The target is a bacterial DUF6883 domain-containing protein.

Target sequence: MAGMKLPNGERADLGVKLEDYVQNPLHREGQHKAHVFASVLGITLDNAQVLRNALLDAAVSSDNVGPRGNNGFGSVYVLRFPLATAQGAATVLSAWIIRHGEDFPRLTTCYIV

Starting minibinder sequence: DDKELLDAILSNPDLFDYIINELAKGDPQDPKVIKEIKSKLKKYFPDPDKAYKAFLKWLQSDD

Co-folded model of the target and the binder:
């Protein structure tokens, strides 16, 4: 089937959880995810913008978005994208929601698959 | 079977939010995330491992 883009992806909102859990190995609850991103892709607080930019670029340009239907809060979408750095390469899964009453996607989670 | 488990999760906004927020803190292979999510699912389902697998299969399915 022809690809699907994330609706209004240019207005994607990453929220605050990216810096707390993905990029801060000292954060009490995000340490495992932060270590996986660091060990596989070399992404840490020093180059956190690499992941932020990759998520925003994927939200705008990817045409392989997987809709997951409505869950009572909004419409859910999953977006997988490849990410390569000097340290390695992996597929990142990101999940997004467009809440009822809003028209832009909010990042709910992302992780290396 | 898996559809019934999944429908029960998706129709419960508090449960869905809980699972997604735990995944935001880590990933599906993070032992702390797995423990927290399965502990919550145990309150709703006799087989929380199966419920978690059904949810992940749905979230991670290829389209």
């Amino acid at each position: 089937m022809a690809g699907m883009k994330l609706p209004n992806g240019e207005r994607a909102d990453l929220g605050v959880k990216l810096e707390d859990y993905v990029q801060n190995p000292l954060h009490r609850e995000g340490q495992h995810k932060a270590h996986v991103f660091a060990s596989v892709l070399g992404i840490t607080l020093d180059n956190a913008q690499v992941l932020r930019n990759a998520l925003l670029d994927a939200a705008v340009s990817s045409d392989n978005v997987g809709p997951r239907g409505n869950n009572g809060f909004g419409s859910v979408y999953v977006l997988r994208f490849p990410l390569a750095t000097a340290q390695g390469a992996a597929t990142v899964l990101s999940a997004w929601i467009i809440r009822h009453g809003e028209d832009f996607p909010r990042l709910t989670t992302c992780y290396i698959v | 079977d898996d559809k019934e488990l999944l429908d029960a999760i998706l129709s419960n906004p508090d449960l869905f939010d809980y699972i997604i927020n735990e995944l935001a803190k880590g990933d599906p292979q993070d032992p702390k995330v797995i423990k927290e999510i399965k502990s919550k699912l145990k309150k709703y389902f006799p087989d929380p491992d199966k419920a978690y697998k059904a949810f992940l299969k749905w979230l991670q399915s290829d389209d």

All structures and outcomes below are computed predictions, and none has been checked by experiment.

## Mutant 1

If I20Y/D27Q/D30P/D63L is made in the starting design, our template, the binder is predicted to bind worse. In the template, I20 rests on target T108, D27 and D30 meet target H32, and D63 forms a salt bridge with target R68. The mutant cannot be placed reliably on the target, so no single substitution can be blamed, and none is kept.

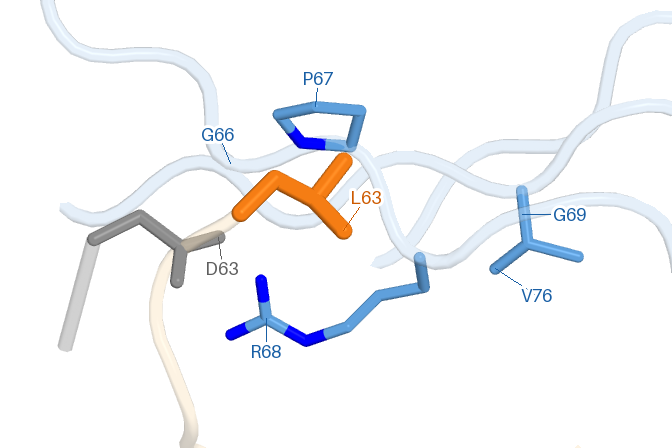
D63L is overlaid on the template's pose near target G66 and R68, with the old side chain gray, the new one orange and target residues blue. Throughout, dashed lines are the polar contacts of just the one model drawn; some don't hold up in repeat predictions, and the text doesn't count them.

## Mutant 2

When P13M/L23Y/P28M/S61W is applied, binding is expected to weaken. The binder's P13 and P28 lie against target F73 and Y111 respectively, L23 sits on target T109, and S61 hydrogen-bonds to target R68. Larger side chains may crowd these sites, but the mutant's pose is too uncertain to tell. The template stays.

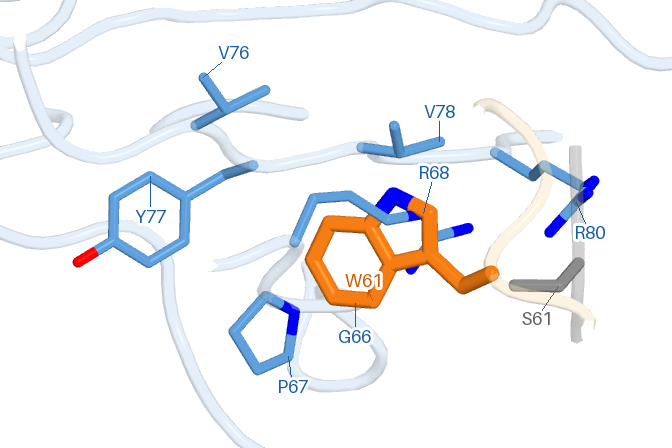
S61W is laid onto the template's pose beside target R68, V76 and R80.

## Mutant 3

The binder is modified through F16T/D17L/Q29N/Q60R, and its predicted affinity falls. In the template, F16 touches target N71, D17 touches target F73, and Q60 hydrogen-bonds to target Y111 and R80. An arginine so near target R80 could be repelled, although no dependable pose supports this inference.

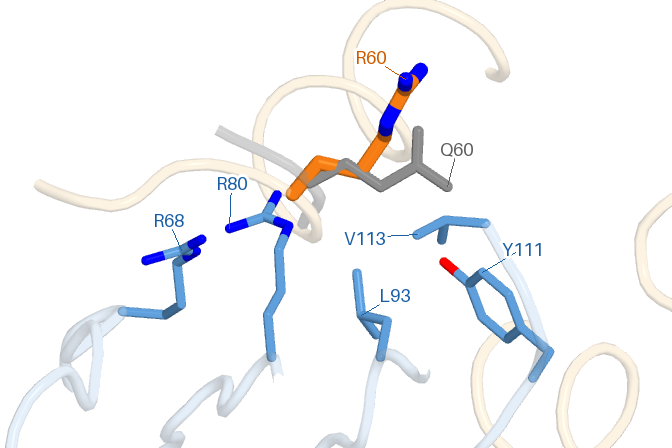
Q60R is superimposed on the template's pose among target R80, L93 and Y111.

## Mutant 4

For binding to the target, N21D/K25L/S61A/D63P is predicted to be detrimental. It removes the charges behind the salt bridges from binder K25 to target E29 and from binder D63 to target R68. Whether D21 takes over the bond from N21 to target K17 is unresolved, because the mutant's position is uncertain.

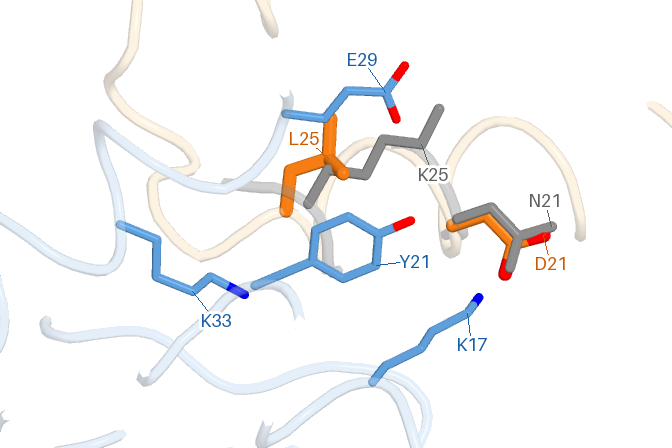
K25L/N21D is overlaid on the template's pose near target K17, Y21 and E29.

## Mutant 5

If L10G/L23Y/A24Y/L59F is made, the binder is expected to bind less well. Binder L23 and A24, where helix 2 gives way to a loop, hydrogen-bond through their backbone to target K33 and T109. Tyrosines might obstruct so close an approach, but there is no trustworthy pose to inspect. The starting design remains the template.

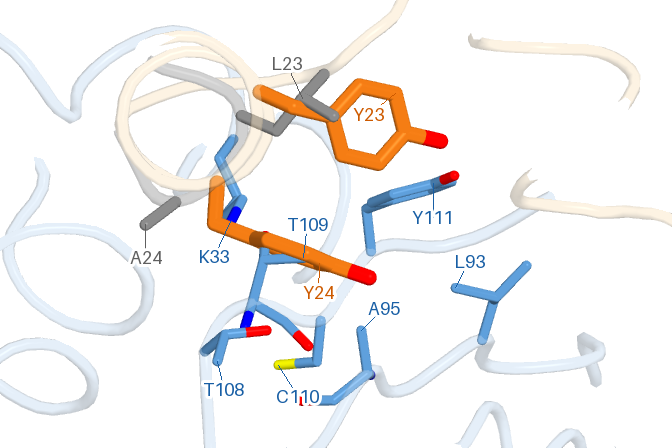
A24Y/L23Y is laid onto the template's pose beside target K33, T109 and Y111.

## Mutant 6

When N21D/K25Y/Q60E/S61G is applied, predicted binding strengthens. The pose shifts, and binder position 25 trades its salt bridge with target E29 for packing against target L18, F37 and L51, a hydrophobic group well suited to an aromatic ring. Its backbone also pairs with that of target C110.

Binder D21 turns a hydrogen bond with target K17 into a salt bridge, E60 keeps the bond to target Y111 and adds packing there, and G61 largely lets go of target R68. N21D also appears in mutant 4, so it does not guarantee a gain. All four substitutions carry forward as the new template.

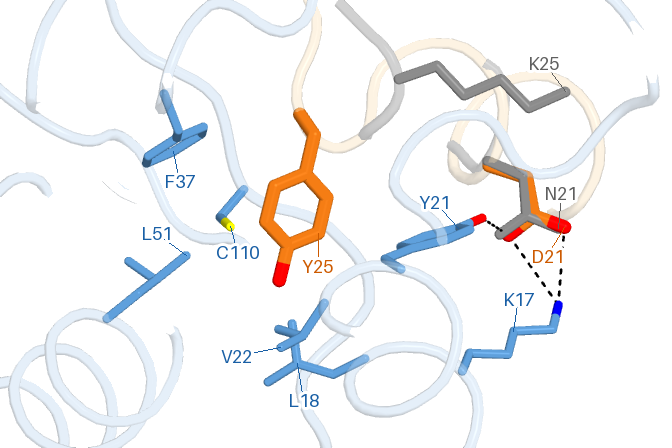
K25Y/N21D is shown with target K17, L18, F37 and L51, the old binder laid onto the new pose.

## Mutant 7

With D21W/A24M/P28Y/L59Y, the binder's predicted affinity falls sharply. Tryptophan cannot reproduce the salt bridge from D21 to target K17. The other substitutions add bulk where A24 meets target Y21 and T109, and where P28 and L59 touch target Y111. No reliable complex emerges to separate these effects.

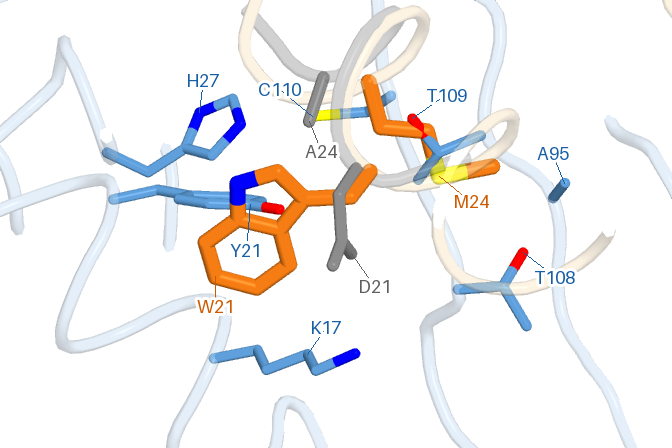
A24M/D21W is superimposed on the template's pose near target K17, Y21 and T109.

## Mutant 8

For predicted binding, L10G/D21E/E22D/D62T is strongly detrimental. Binder positions 21 and 22 keep their charge but change their reach, which may disturb their bonds to target K17 and H32 respectively. Glycine also removes the L10 side chain that rests on target N71 and could loosen helix 1. With the pose unsettled, both ideas remain conjecture.

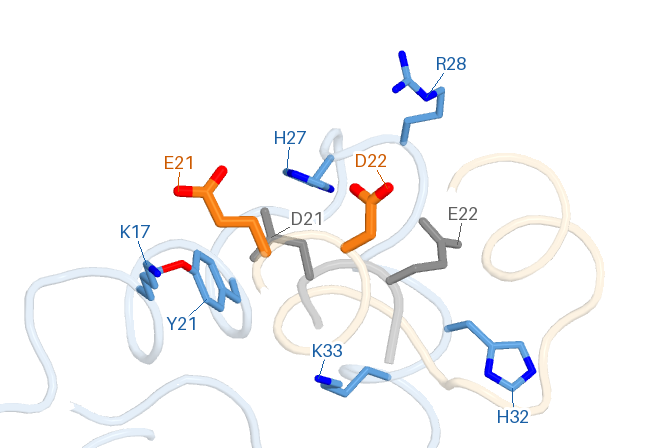
D21E/E22D appears with target K17, H32 and K33.

## Mutant 9

If I20L/D27T/E36G/E60Q is made, modelled binding gets worse. Binder I20 packs against target T108 and T109, whereas its isomer leucine only grazes them, suggesting that shape matters along this strand. Binder Q60 retains the hydrogen bond to target Y111 but loses the packing there and the backbone bond to target R68.

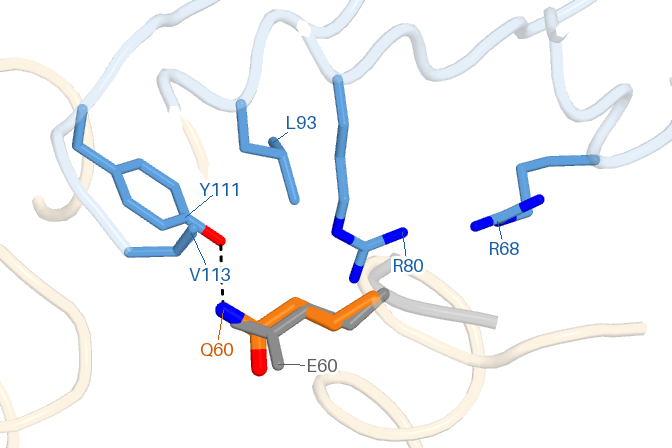
E60Q is shown among target R68, R80, L93 and Y111.

## Mutant 10

When A24G/V33A/E36D/G61K is applied, binding is predicted to weaken greatly. Without its methyl group, binder position 24 loses contact with target Y21, and its backbone bond to target K33 goes too. Binder K61 gains backbone bonds to target R68 and R80 but brings a positive charge close to R68, which may offset them.

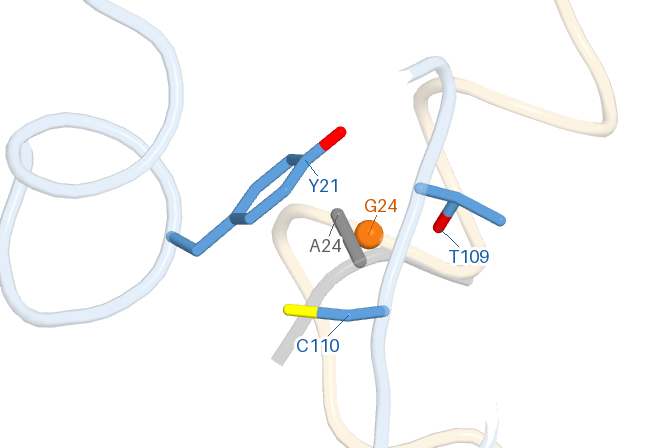
A24G is drawn beside target Y21, T109 and C110.

## Mutant 11

The binder is altered through I20M/E22V/L59F/E60Q, and its computed affinity drops. Binder M20 only brushes target T108 and T109, and V22 gives up the bonds that E22 makes to target H32 and K33. Binder F59 reaches target A95 and T109, but neighboring W58 leaves target V76, so packing gained at one position comes with a loss next door.

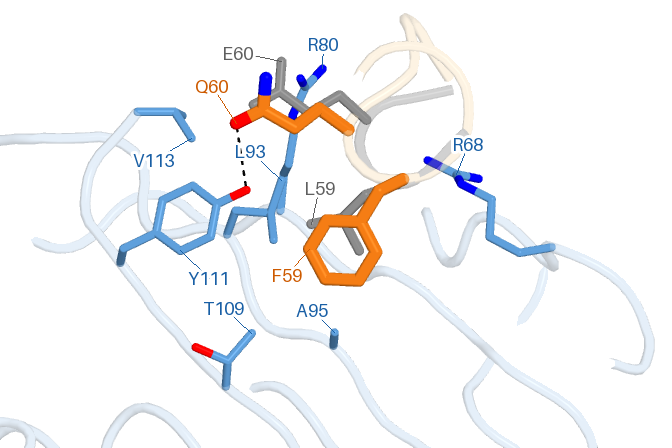
E60Q/L59F appears with target R80, A95, T109 and Y111.

## Mutant 12

For binding to the target, F16Y/D17T/E22K/E60D is predicted to be highly unfavorable. In a shifted pose, binder K22 and D60 form salt bridges with target E29 and R80 respectively. However, the shorter D60 no longer reaches target L93 or Y111, and binder E36 ends up near the like-charged target E29. These costs may outweigh the new charge pairs.

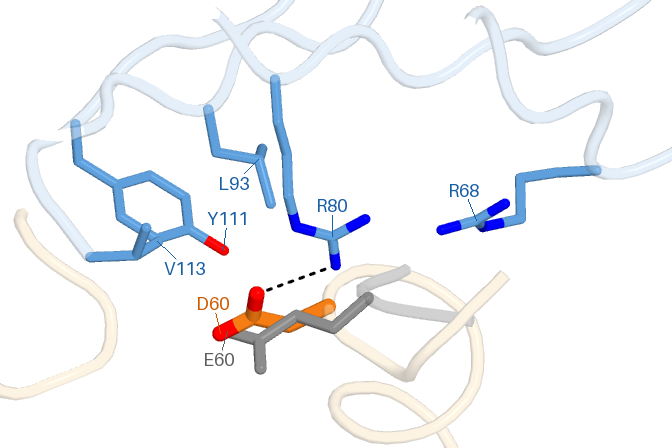
E60D is shown with target R80, L93 and Y111.

## Mutant 13

If F16S/E22T/Y25K/K32F is made, the binder is predicted to bind worse. The pose moves, and binder K25 returns to target Y21 and E29, abandoning target L18, F37, L51 and C110. Binder S16 loses the aromatic contact with target F73, and T22 finds no lasting partner. New packing of binder F32 against target R28 and E29 apparently does not compensate. Mutant 6 remains the template.

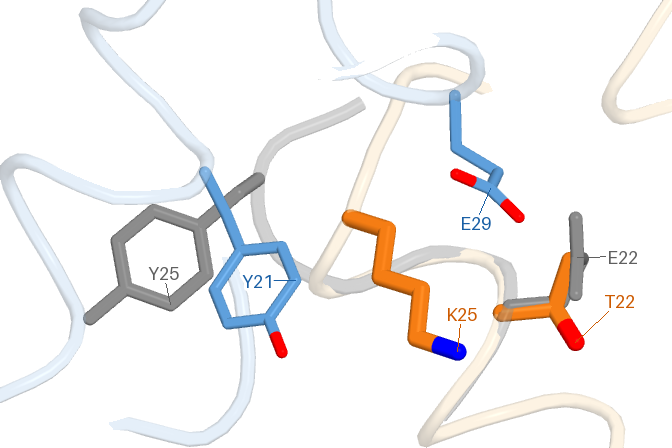
Y25K/E22T is drawn near target Y21 and E29, with the old binder laid onto the new pose.

## Mutant 14

When P13K/I20M/D27G/D30S is applied, predicted binding strengthens greatly. The substituted residues' own contacts do not explain this: K13 still lies on target F73, M20 keeps the contacts of I20 with target T108 and T109, and G27 and S30 hardly reach the target.

The gains appear nearby in the binder's loop. Y25 adds packing against target K33, the G26 backbone pairs with that of target K33, and Q29 bonds to the backbone of target I112. Glycine at 27 may let the loop settle closer, but no substitution is isolated, and I20M also occurs in the unsuccessful mutant 11. This mutant becomes the template.

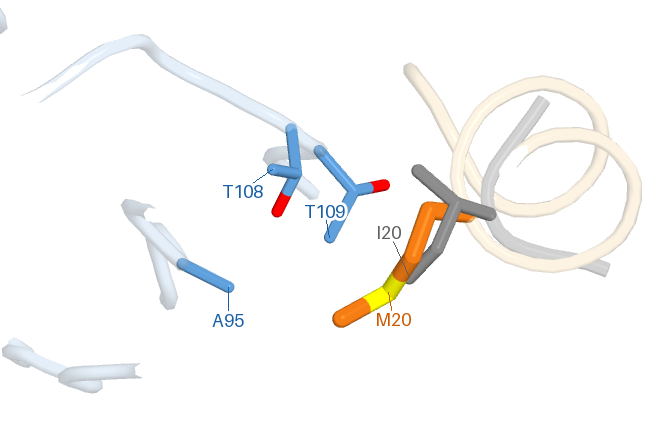
I20M is shown beside target A95, T108 and T109.

## Mutant 15

With L10Q/F16L/M20I/P28Y, the binder's modelled affinity falls steeply. In the template, F16 meets target F73, M20 lies along target T108 and T109, and P28 rests on target Y111. The mutant has no dependable pose. Since isoleucine at 20 makes the same contacts in mutant 6, the other substitutions may well contribute.

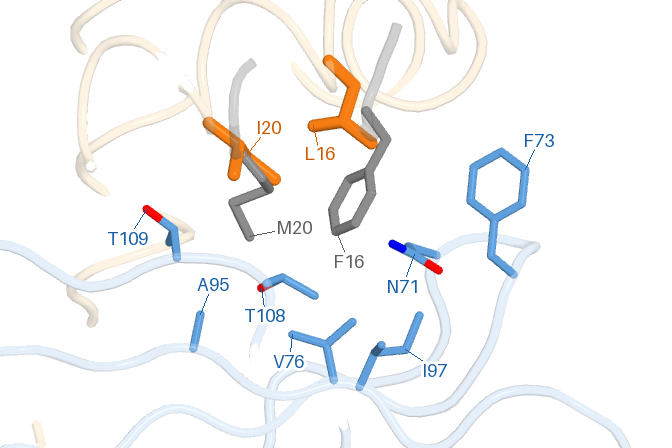
M20I/F16L appears with target N71, F73, T108 and T109.

## Mutant 16

For predicted binding, E22V/Y25K/K32E/L59F is detrimental. Binder E32 gains a salt bridge with target K33, and F59 spreads over target V78, L93 and A95. Yet K25 exchanges all the tyrosine's contacts for a backbone bond to target H35, and binder G26 detaches from target K33. As in mutant 13, losing the ring is a plausible cause.

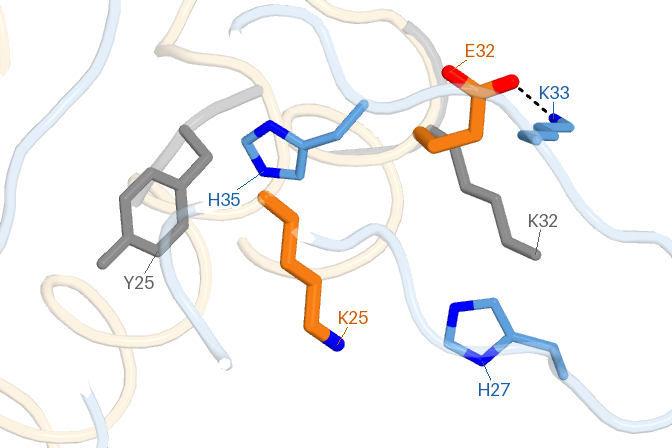
Y25K/K32E is shown near target H27, K33 and H35, with the old binder overlaid on the new pose.

## Mutant 17

If E22F/L23F/A24L/E60R is made, the binder is expected to bind less tightly. Binder L24 adds packing against target K17 and C110, but D21 loses its own packing on K17, and Y25 its hydrogen bond to the backbone of target L18. The leucine may be displacing its neighbors. Binder R60 makes only backbone bonds, leaving target L93 and Y111.

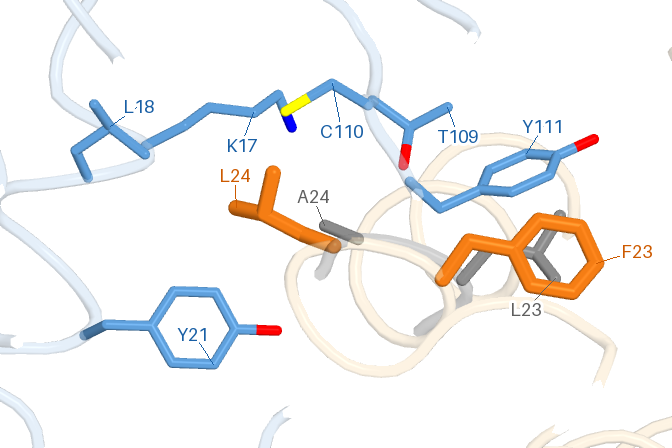
A24L/L23F is drawn with target K17, T109, C110 and Y111.

## Mutant 18

When L10M/M20K/D21L/L59R is applied, binding is expected to weaken severely. Leucine at binder position 21 cannot form a salt bridge with target K17, while K20 and R59 put charges where nonpolar side chains cover target T108, T109 and Y111. Any of these could be costly, but the mutant cannot be positioned with confidence.

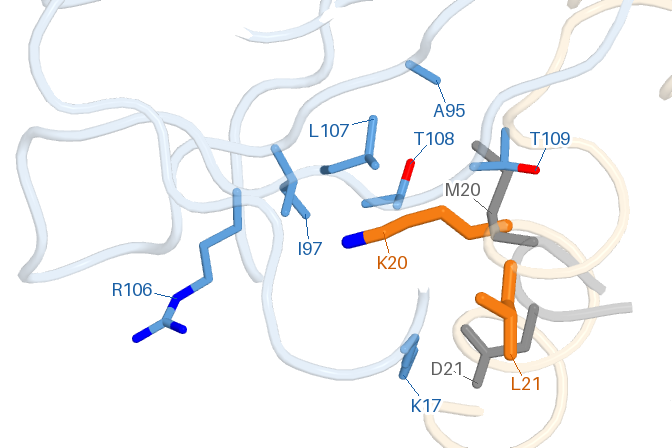
M20K/D21L is laid onto the template's pose near target K17, T108 and T109.

## Mutant 19

The binder is modified through K13R/G26I/K32I/L59R, and its predicted affinity drops sharply. Binder G26 pairs with the backbone of target K33, perhaps in a conformation that branched isoleucine adopts poorly. Binder R59 would also sit near the positive target R68. No reliable pose tests either idea, and the template is unchanged.

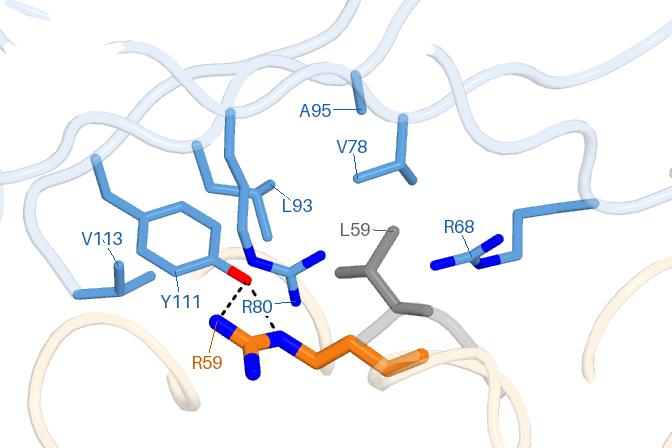
L59R is superimposed on the template's pose among target R68, R80 and Y111.

## The final design

The best design is mutant 14, which combines N21D/K25Y/Q60E/S61G with P13K/I20M/D27G/D30S. Its interface is modelled with confidence, and it is predicted to bind far better than the start.

Final sequence: DDKELLDAILSNKDLFDYIMDELAYGGPQSPKVIKEIKSKLKKYFPDPDKAYKAFLKWLEGDD

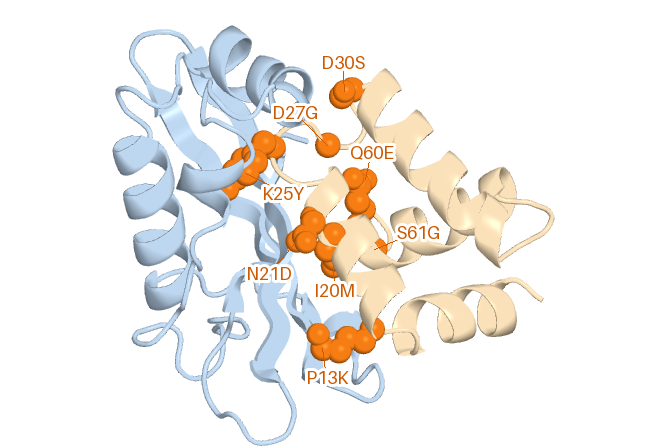
The whole final complex shows the target in pale blue and the binder in pale orange, with side chains that differ from the start as orange spheres.

## What the predictions favor

Because substitutions always come in groups, these preferences are inferences. The predictions favor an interface centered on binder positions 20 to 28. Tyrosine at 25 nestles among target L18, V22, F37 and L51, aspartate at 21 pairs with target K17, and a nonpolar side chain at 20, here methionine, covers target T108 and T109. Alanine at 24 and glycines at 26 and 27 appear to let the loop's backbone approach target T109, C110 and K33, while proline at 28 rests on target Y111.

Helix 4 supplies a second patch, with tryptophan at 58 against target R68 and V76, leucine at 59 on target Y111, and glutamate at 60 reaching target L93 and Y111. On helix 2, phenylalanine at 16 meets target F73.

The predictions disfavor designs that replace binder Y25 or D21, add bulk at 24, 26 or 28, shorten E60, or put positive charge at 59 to 61 beside target R68 and R80. Extra salt bridges or packing elsewhere do not rescue predicted binding when these central contacts are lost.